Client: What surface of the target does this binder cover?

Consultant: The target is terephthalate 1,2-dioxygenase from Alphaproteobacteria. The 94-residue minibinder covers a helical stretch and the loops beside it, where charged residues sit among methionines, leucines and a tyrosine.

Client: Here is the target sequence: MDVETTFKVQDLLARYIQALDHDRLEDWPDFFTDSCRYLVTTADNLAQGMPIGMIYATSRAMLRDRVRSLRDANVYEAQRYRHMIAPPVIERGEGGIVRAQTSFMVVRIMHTGETMMFVTGRYDDRILLDDADTPRFVEKTVVLDSRQIDTLLAIPI

And the starting binder: GKTITKTIKIPVSDPDKKDHIYSALNDGIIIAQQILQQNGFDPTKPTIKSEDGKNDPKWDKDKGIYVSDKLEDLTVSVKDKDGNTLTVKVKFKI

The two are predicted to dock like this:
Amino acid sequence: MDVETTFKVQDLLARYIQALDHDRLEDWPDFFTDSCRYLVTTADNLAQGMPIGMIYATSRAMLRDRVRSLRDANVYEAQRYRHMIAPPVIERGEGGIVRAQTSFMVVRIMHTGETMMFVTGRYDDRILLDDADTPRFVEKTVVLDSRQIDTLLAIPI
Amino acid sequence: GKTITKTIKIPVSDPDKKDHIYSALNDGIIIAQQILQQNGFDPTKPTIKSEDGKNDPKWDKDKGIYVSDKLEDLTVSVKDKDGNTLTVKVKFKI
């Protein structure tokens, strides 16, 4: 993988997690192409027979609706989150698309000041690289490692 | 047992498109489940009912999401072992 492609992918991921960690949820949909797919999955919830609502979106407009819902419902509280990501493993796809797999962990900083492990997982991403425009996610699948209900997340990851 | 009711509003940009219906439906349900969990209730098997009594969401195992033919306002509720109930009313704003 050439250096320029690697840098573009790493830069996109760094800006993505920074926006989420700094509570810039209104910027979150703009990391995606207009037609996109955003999924959060955990096979363990399905295997345990726990029918948990899943984040499902196929357009930037749906991601904007979700941000509005989170702000109106006031469930995205003042707690702070910190994403840490590993370097992505990158493979070329077709038509200016690259595939990236990125391991991540998220810690939660409580209003009491305590830092706690929140969730680990990986991103399975399809990223459009365009010389004339910023790279954007065509598809982001968040695969959570957690096997417990406390990974029930309404927030963007 | 005490009964507590909370209300949330879920915007829907295009209620005529099936993907938007599924997105809004599942957003409402997972946000309601998170509210249940945050208030000490078990979110895993809530009672989910449409307010019209005809369009209760159904779990689609193959899609891994809740589905419905029509987007109707919902109640999402759990009763704990002490008989207390938390009900989340989900209002879809079209």

Consultant: The structures, and each verdict on whether binding rises, falls or holds, are computed rather than measured.

Client: In the first trial, do Asp19Met and Ser23Leu hurt binding?

Consultant: Yes, they are predicted to hurt it. In the binder's helix, Asp19 hydrogen-bonds to target Tyr56 and Thr58, and Ser23 to the backbone of Tyr56. Both replacements still touch that tyrosine, but their nonpolar side chains cannot make these bonds, which probably explains the loss.

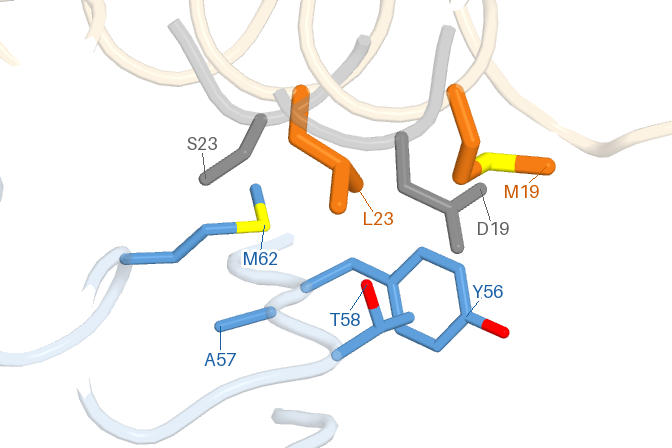
Ser23Leu and Asp19Met, with old side chains in gray, new ones in orange, and target Tyr56, Ala57, Thr58 and Met62 in blue. Throughout, dashed lines are the polar contacts of just the one model drawn; the text goes by what most predictions agree on, which may be fewer bonds.

Client: How should Gln33Leu rank against the starting design?

Consultant: Far above it in predicted binding, so it is carried forward. Binder Gln33 touches target Ile52 and bonds to the Gly53 backbone, whereas leucine only grazes target Leu152. That hardly explains the gain. The benefit may be indirect, since Ile29 and Ile30 of the same helix now rest against target Met54.

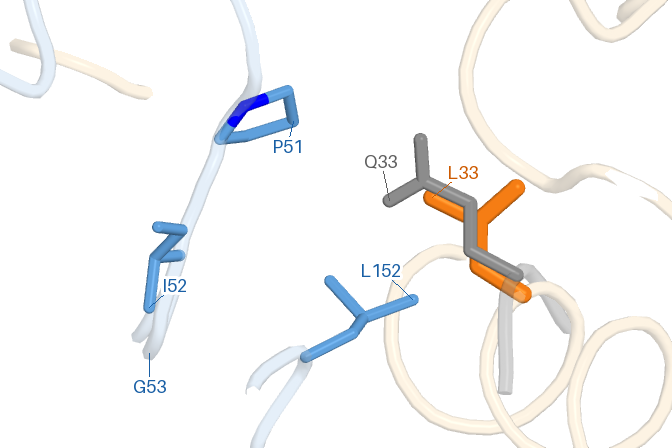
Gln33Leu with target Pro51, Ile52, Gly53 and Leu152.

Client: Would adding Gln37Lys make a stronger or a weaker candidate?

Consultant: Weaker, the prediction suggests. This helix position trades contact with target Leu152 for a hydrogen bond to the backbone of target Asp150. Meanwhile binder Ser23 and Gln38 lose their packing against target Tyr56 and Val75, which may outweigh the new bond.

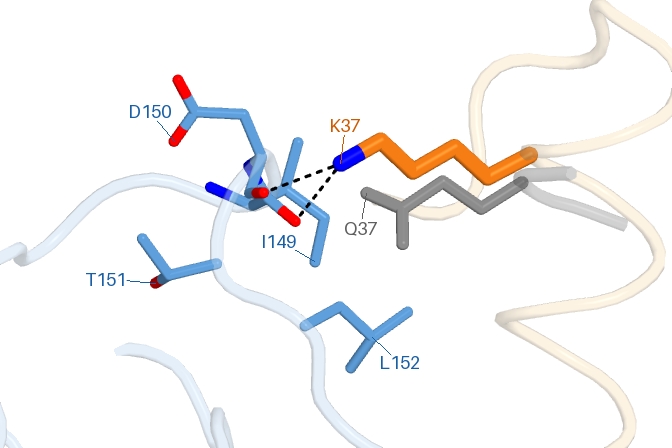
Gln37Lys beside target Ile149, Asp150, Thr151 and Leu152.

Client: What is the effect of Asp27Trp?

Consultant: Negative, and the predicted loss is large. Midway along the binder's helix, Asp27 forms a salt bridge with target Arg66. Tryptophan touches target Ile55, Arg66, Leu70 and Ala154, but the bridge disappears and the binder shifts. The ring seems too bulky for the original fit.

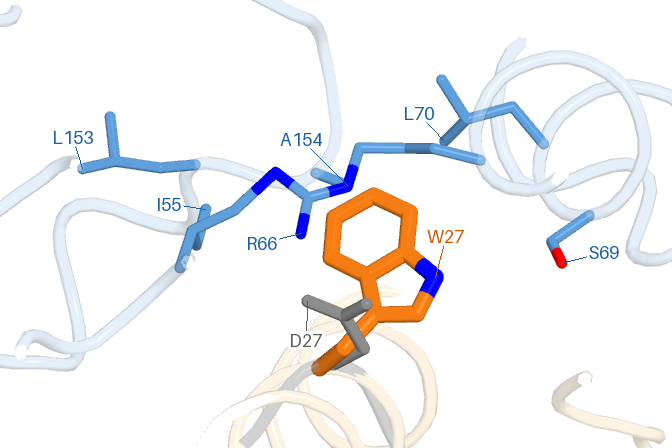
Asp27Trp, with the old binder overlaid on the new pose, among target Ile55, Arg66, Leu70 and Ala154.

Client: Do Pro11Asp and Asn26Tyr sacrifice binding strength?

Consultant: Yes, predicted strength falls. Pro11, in the binder's first strand, lies against target Asp65, Arg68 and Ser69. Aspartate gains a salt bridge to Arg68 but sits near the like charge of target Asp72. Helix position 26 touches target Met54 either way, while packing around target Tyr56 is lost. Either mutation could be responsible.

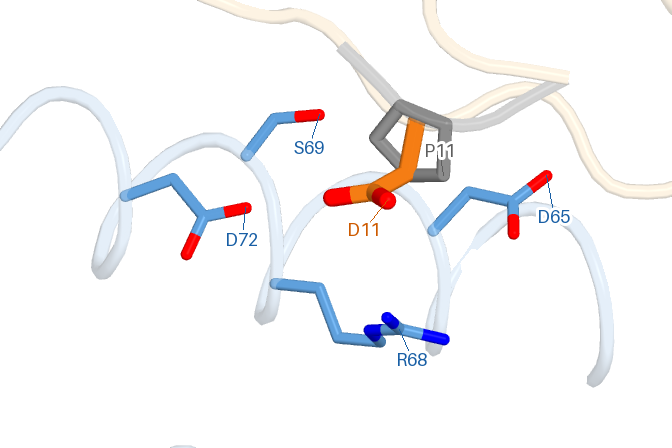
Pro11Asp with target Asp65, Arg68, Ser69 and Asp72.

Client: Is Ile29Thr harmful or helpful to the complex?

Consultant: Harmful, as modelled. Binder Ile29 leans on target Met54, while the smaller, more polar threonine finds no lasting partner. Binder Tyr66 also loses that methionine, suggesting that nonpolar cover over it matters.

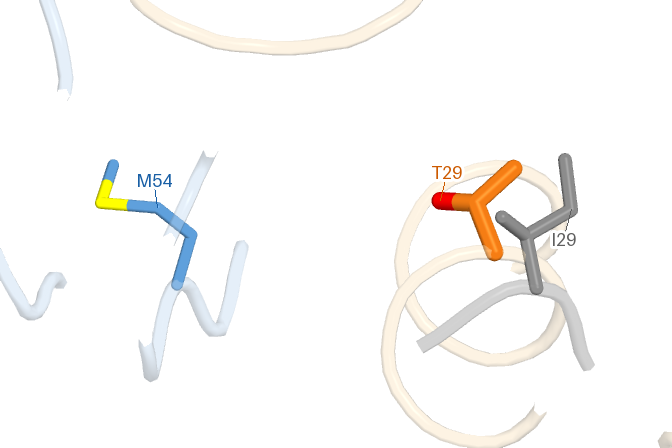
Ile29Thr beside target Met54.

Client: Do Lys9Arg and Asp19Glu hurt binding?

Consultant: Yes, binding is expected to suffer. Position 9, on the binder's first strand, only skims the target with either side chain. Binder Asp19 touches and hydrogen-bonds to target Tyr56, but glutamate makes no stable contact. Length may matter here even with the charge preserved, though this trial cannot separate the two mutations.

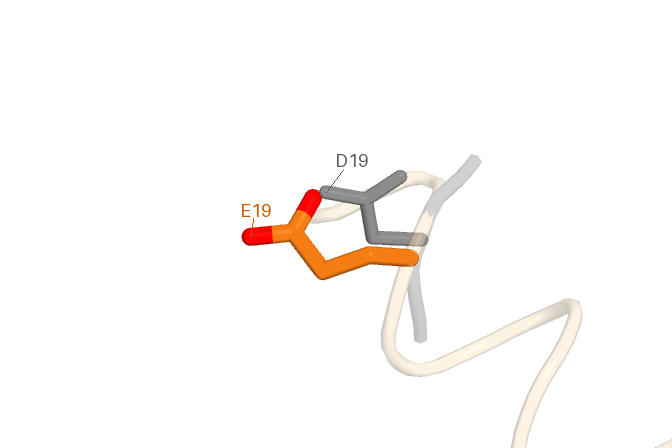
Asp19Glu, with the old binder overlaid on the new pose and no target residue near enough to draw.

Client: Where does Leu33Lys rank against the best design so far?

Consultant: Far below it in predicted binding. Lysine makes fuller contact with target Leu152 than leucine does, yet binder Ile29 loses target Met54, and binder Tyr22 and Ser23 stop packing against target Tyr56. A charge here may disturb how the helix sits.

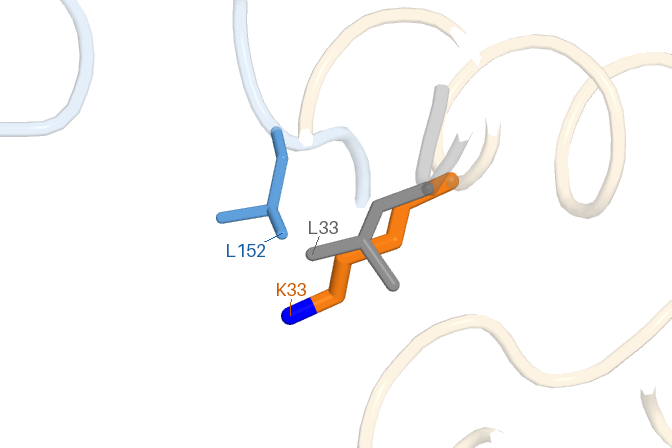
Leu33Lys beside target Leu152.

Client: Would Tyr22Met with Asp27Gln be a stronger or a weaker candidate?

Consultant: Much weaker, by the prediction. Binder Tyr22 rests against target Tyr56, a contact methionine does not keep. Glutamine replaces the salt bridge to target Arg66 with a hydrogen bond to its backbone. Both losses could contribute.

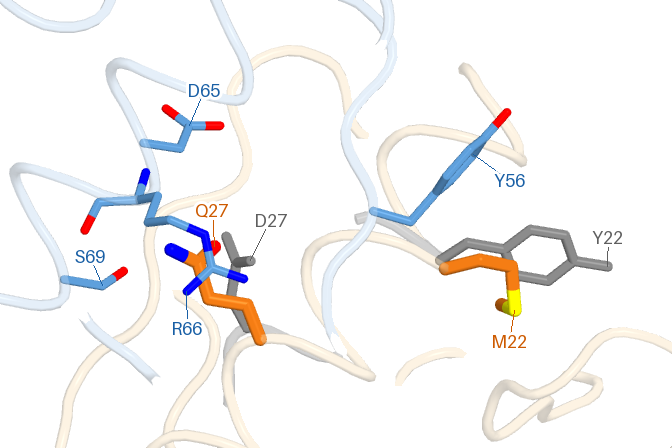
Asp27Gln and Tyr22Met with target Tyr56, Asp65, Arg66 and Ser69.

Client: What is the effect of Ser23Leu with Ile30Met?

Consultant: Negative, with a large predicted drop. Leucine gives up the serine's bond to the target Tyr56 backbone. Binder Ile30 nestles among target Met54, Leu152 and Ala154, whereas methionine reaches target Thr151 instead, and the binder moves. The branched isoleucine plausibly fits that nonpolar patch better, but its effect is not isolated.

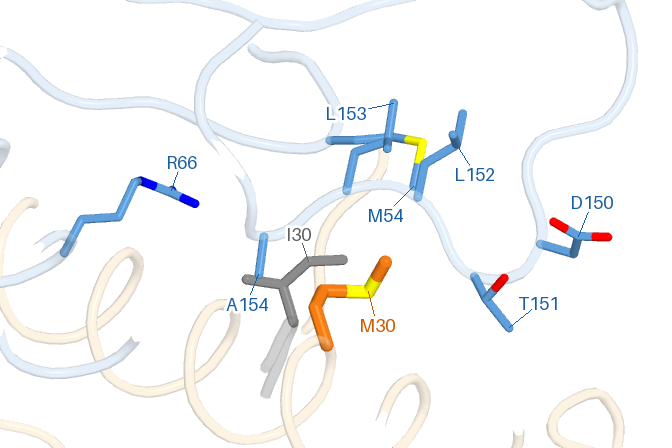
Ile30Met with target residues including Met54, Thr151, Leu152 and Ala154.

Client: Do His20Tyr and Asp27Asn sacrifice binding strength?

Consultant: No, predicted strength improves, and both join Gln33Leu in the best design so far. Binder His20 has no consistent contact, whereas tyrosine reaches from the helix to hydrogen-bond with target Ser59 and lie against target Ala61 and Met62. Binder Asn27 holds target Arg66 with a hydrogen bond in place of the salt bridge. The charge therefore seems dispensable in this setting, although the credit belongs to the pair.

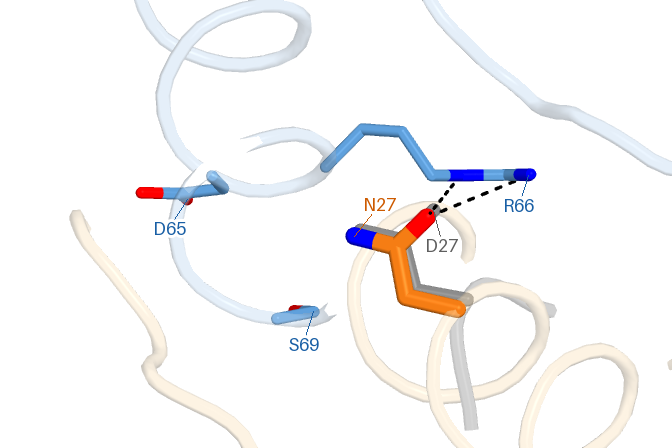
Asp27Asn with target Asp65, Arg66 and Ser69.

Client: Are Leu25Ile and Gln37Lys harmful or helpful?

Consultant: Neither; they are computed to be roughly neutral and are not kept. Helix position 25 does not engage the target in either form. Binder Gln37 bonds to the backbones of target Asp150 and Leu152, while lysine only brushes that loop. New contacts from binder Ile31 to target Val75, and from binder Ile65 to target Met54, may compensate.

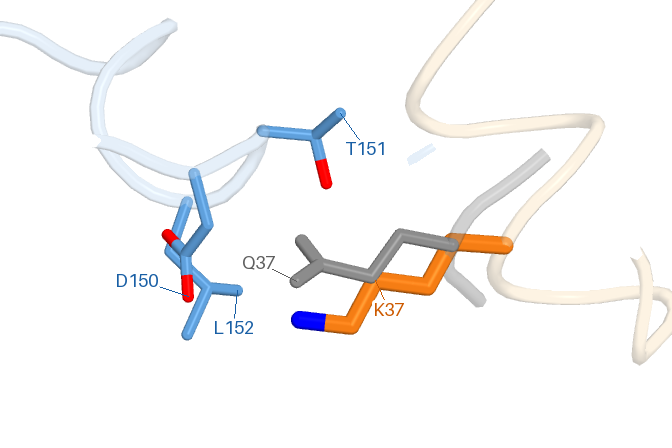
Gln37Lys with target Asp150, Thr151 and Leu152.

Client: Do Leu33Val and Trp59Met hurt binding?

Consultant: Yes, modelled binding is worse. Trp59, on the binder's third strand, covers target Pro51 and Met54. Methionine keeps neither contact, and valine loses the leucine's faint touch on target Leu152. Binder Asn26 and Ile29 also leave target Met54, so uncovering it is a likely cost.

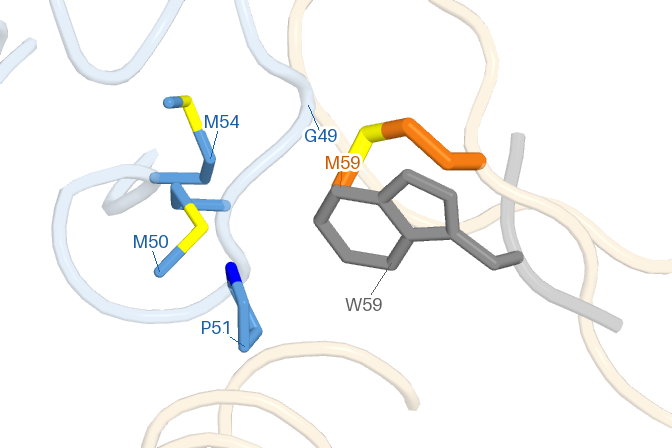
Trp59Met with target Gly49, Met50, Pro51 and Met54.

Client: How should Ser13Asp rank against the best design so far?

Consultant: Level with it in predicted binding, so serine stays. This binder loop residue hydrogen-bonds to target Asp65 through both backbone and side chain. Aspartate loses those bonds and brings like charges together, but gains a salt bridge with target Arg68. The effects appear to cancel.

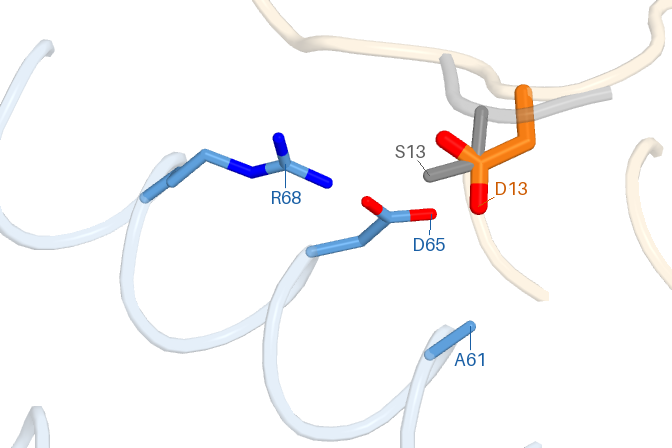
Ser13Asp with target Ala61, Asp65 and Arg68.

Client: Would Ile31Leu be a stronger or a weaker candidate?

Consultant: Neither; it is predicted to be equivalent, and isoleucine remains. From the binder's helix, both side chains touch target Ser69 and Leu70, and leucine adds Ala73. This spot seems to accept either nonpolar shape.

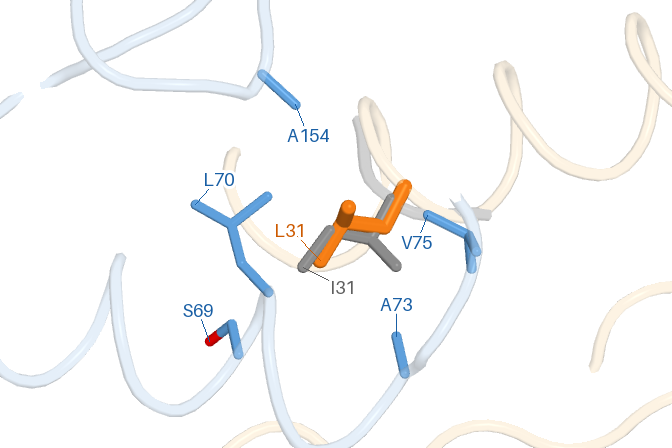
Ile31Leu with target Ser69, Leu70, Ala73, Val75 and Ala154.

Client: What is the effect of Asp19Gly with Ile65Phe?

Consultant: Negative, and strongly so in the prediction. Asp19 in the binder's helix and Ile65 on its fourth strand both touch target Tyr56, and neither replacement does. Glycine may also loosen the helix, and phenylalanine may fit poorly, but their shares of the loss are unknown.

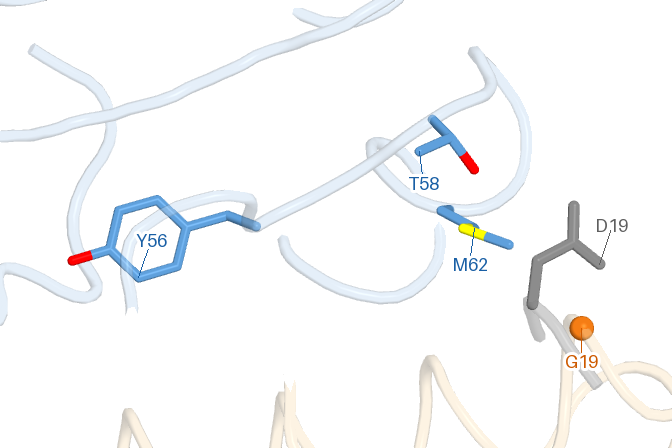
Asp19Gly with target Tyr56, Thr58 and Met62.

Client: Which design is best overall?

Consultant: The one carrying Gln33Leu, His20Tyr and Asp27Asn. It is predicted to bind far better than the start, with a confidently modelled interface. Its sequence is: GKTITKTIKIPVSDPDKKDYIYSALNNGIIIALQILQQNGFDPTKPTIKSEDGKNDPKWDKDKGIYVSDKLEDLTVSVKDKDGNTLTVKVKFKI

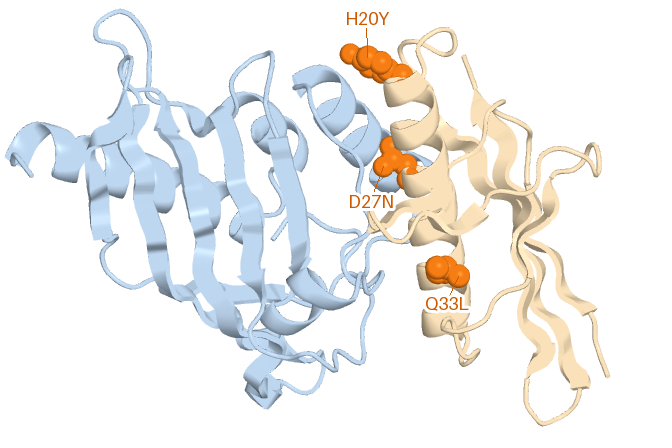
The final complex, with the target in pale blue, the binder in pale orange, and the His20Tyr, Asp27Asn and Gln33Leu side chains as orange spheres.

Client: So what does this target want from a binder?

Consultant: The predictions favor keeping target Met54 and Tyr56 covered. Met54 is surrounded by binder Asn26, the branched Ile29 and Ile30, and the aromatic Trp59 and Tyr66. Tyr56 takes packing from binder Tyr22 and Ile65, along with the short polar Asp19 and Ser23, the serine bonding to its backbone.

They also favor binder Tyr20 reaching target Ser59 and Met62, paired with a compact hydrogen-bonding residue at binder position 27 facing target Arg66. Leucine is preferred at binder position 33 despite little direct contact, and glutamine at 37 suits the backbone of the nearby target loop. Binder position 13 tolerates aspartate, and 31 tolerates leucine.

On the binder, the predictions argue against tryptophan at 27, threonine at 29 and lysine at 33. Less certainly, because those mutations come in pairs, they discourage replacing Asp19 or Ser23. A new local contact is seldom expected to pay if it loosens the hold on target Met54 and Tyr56.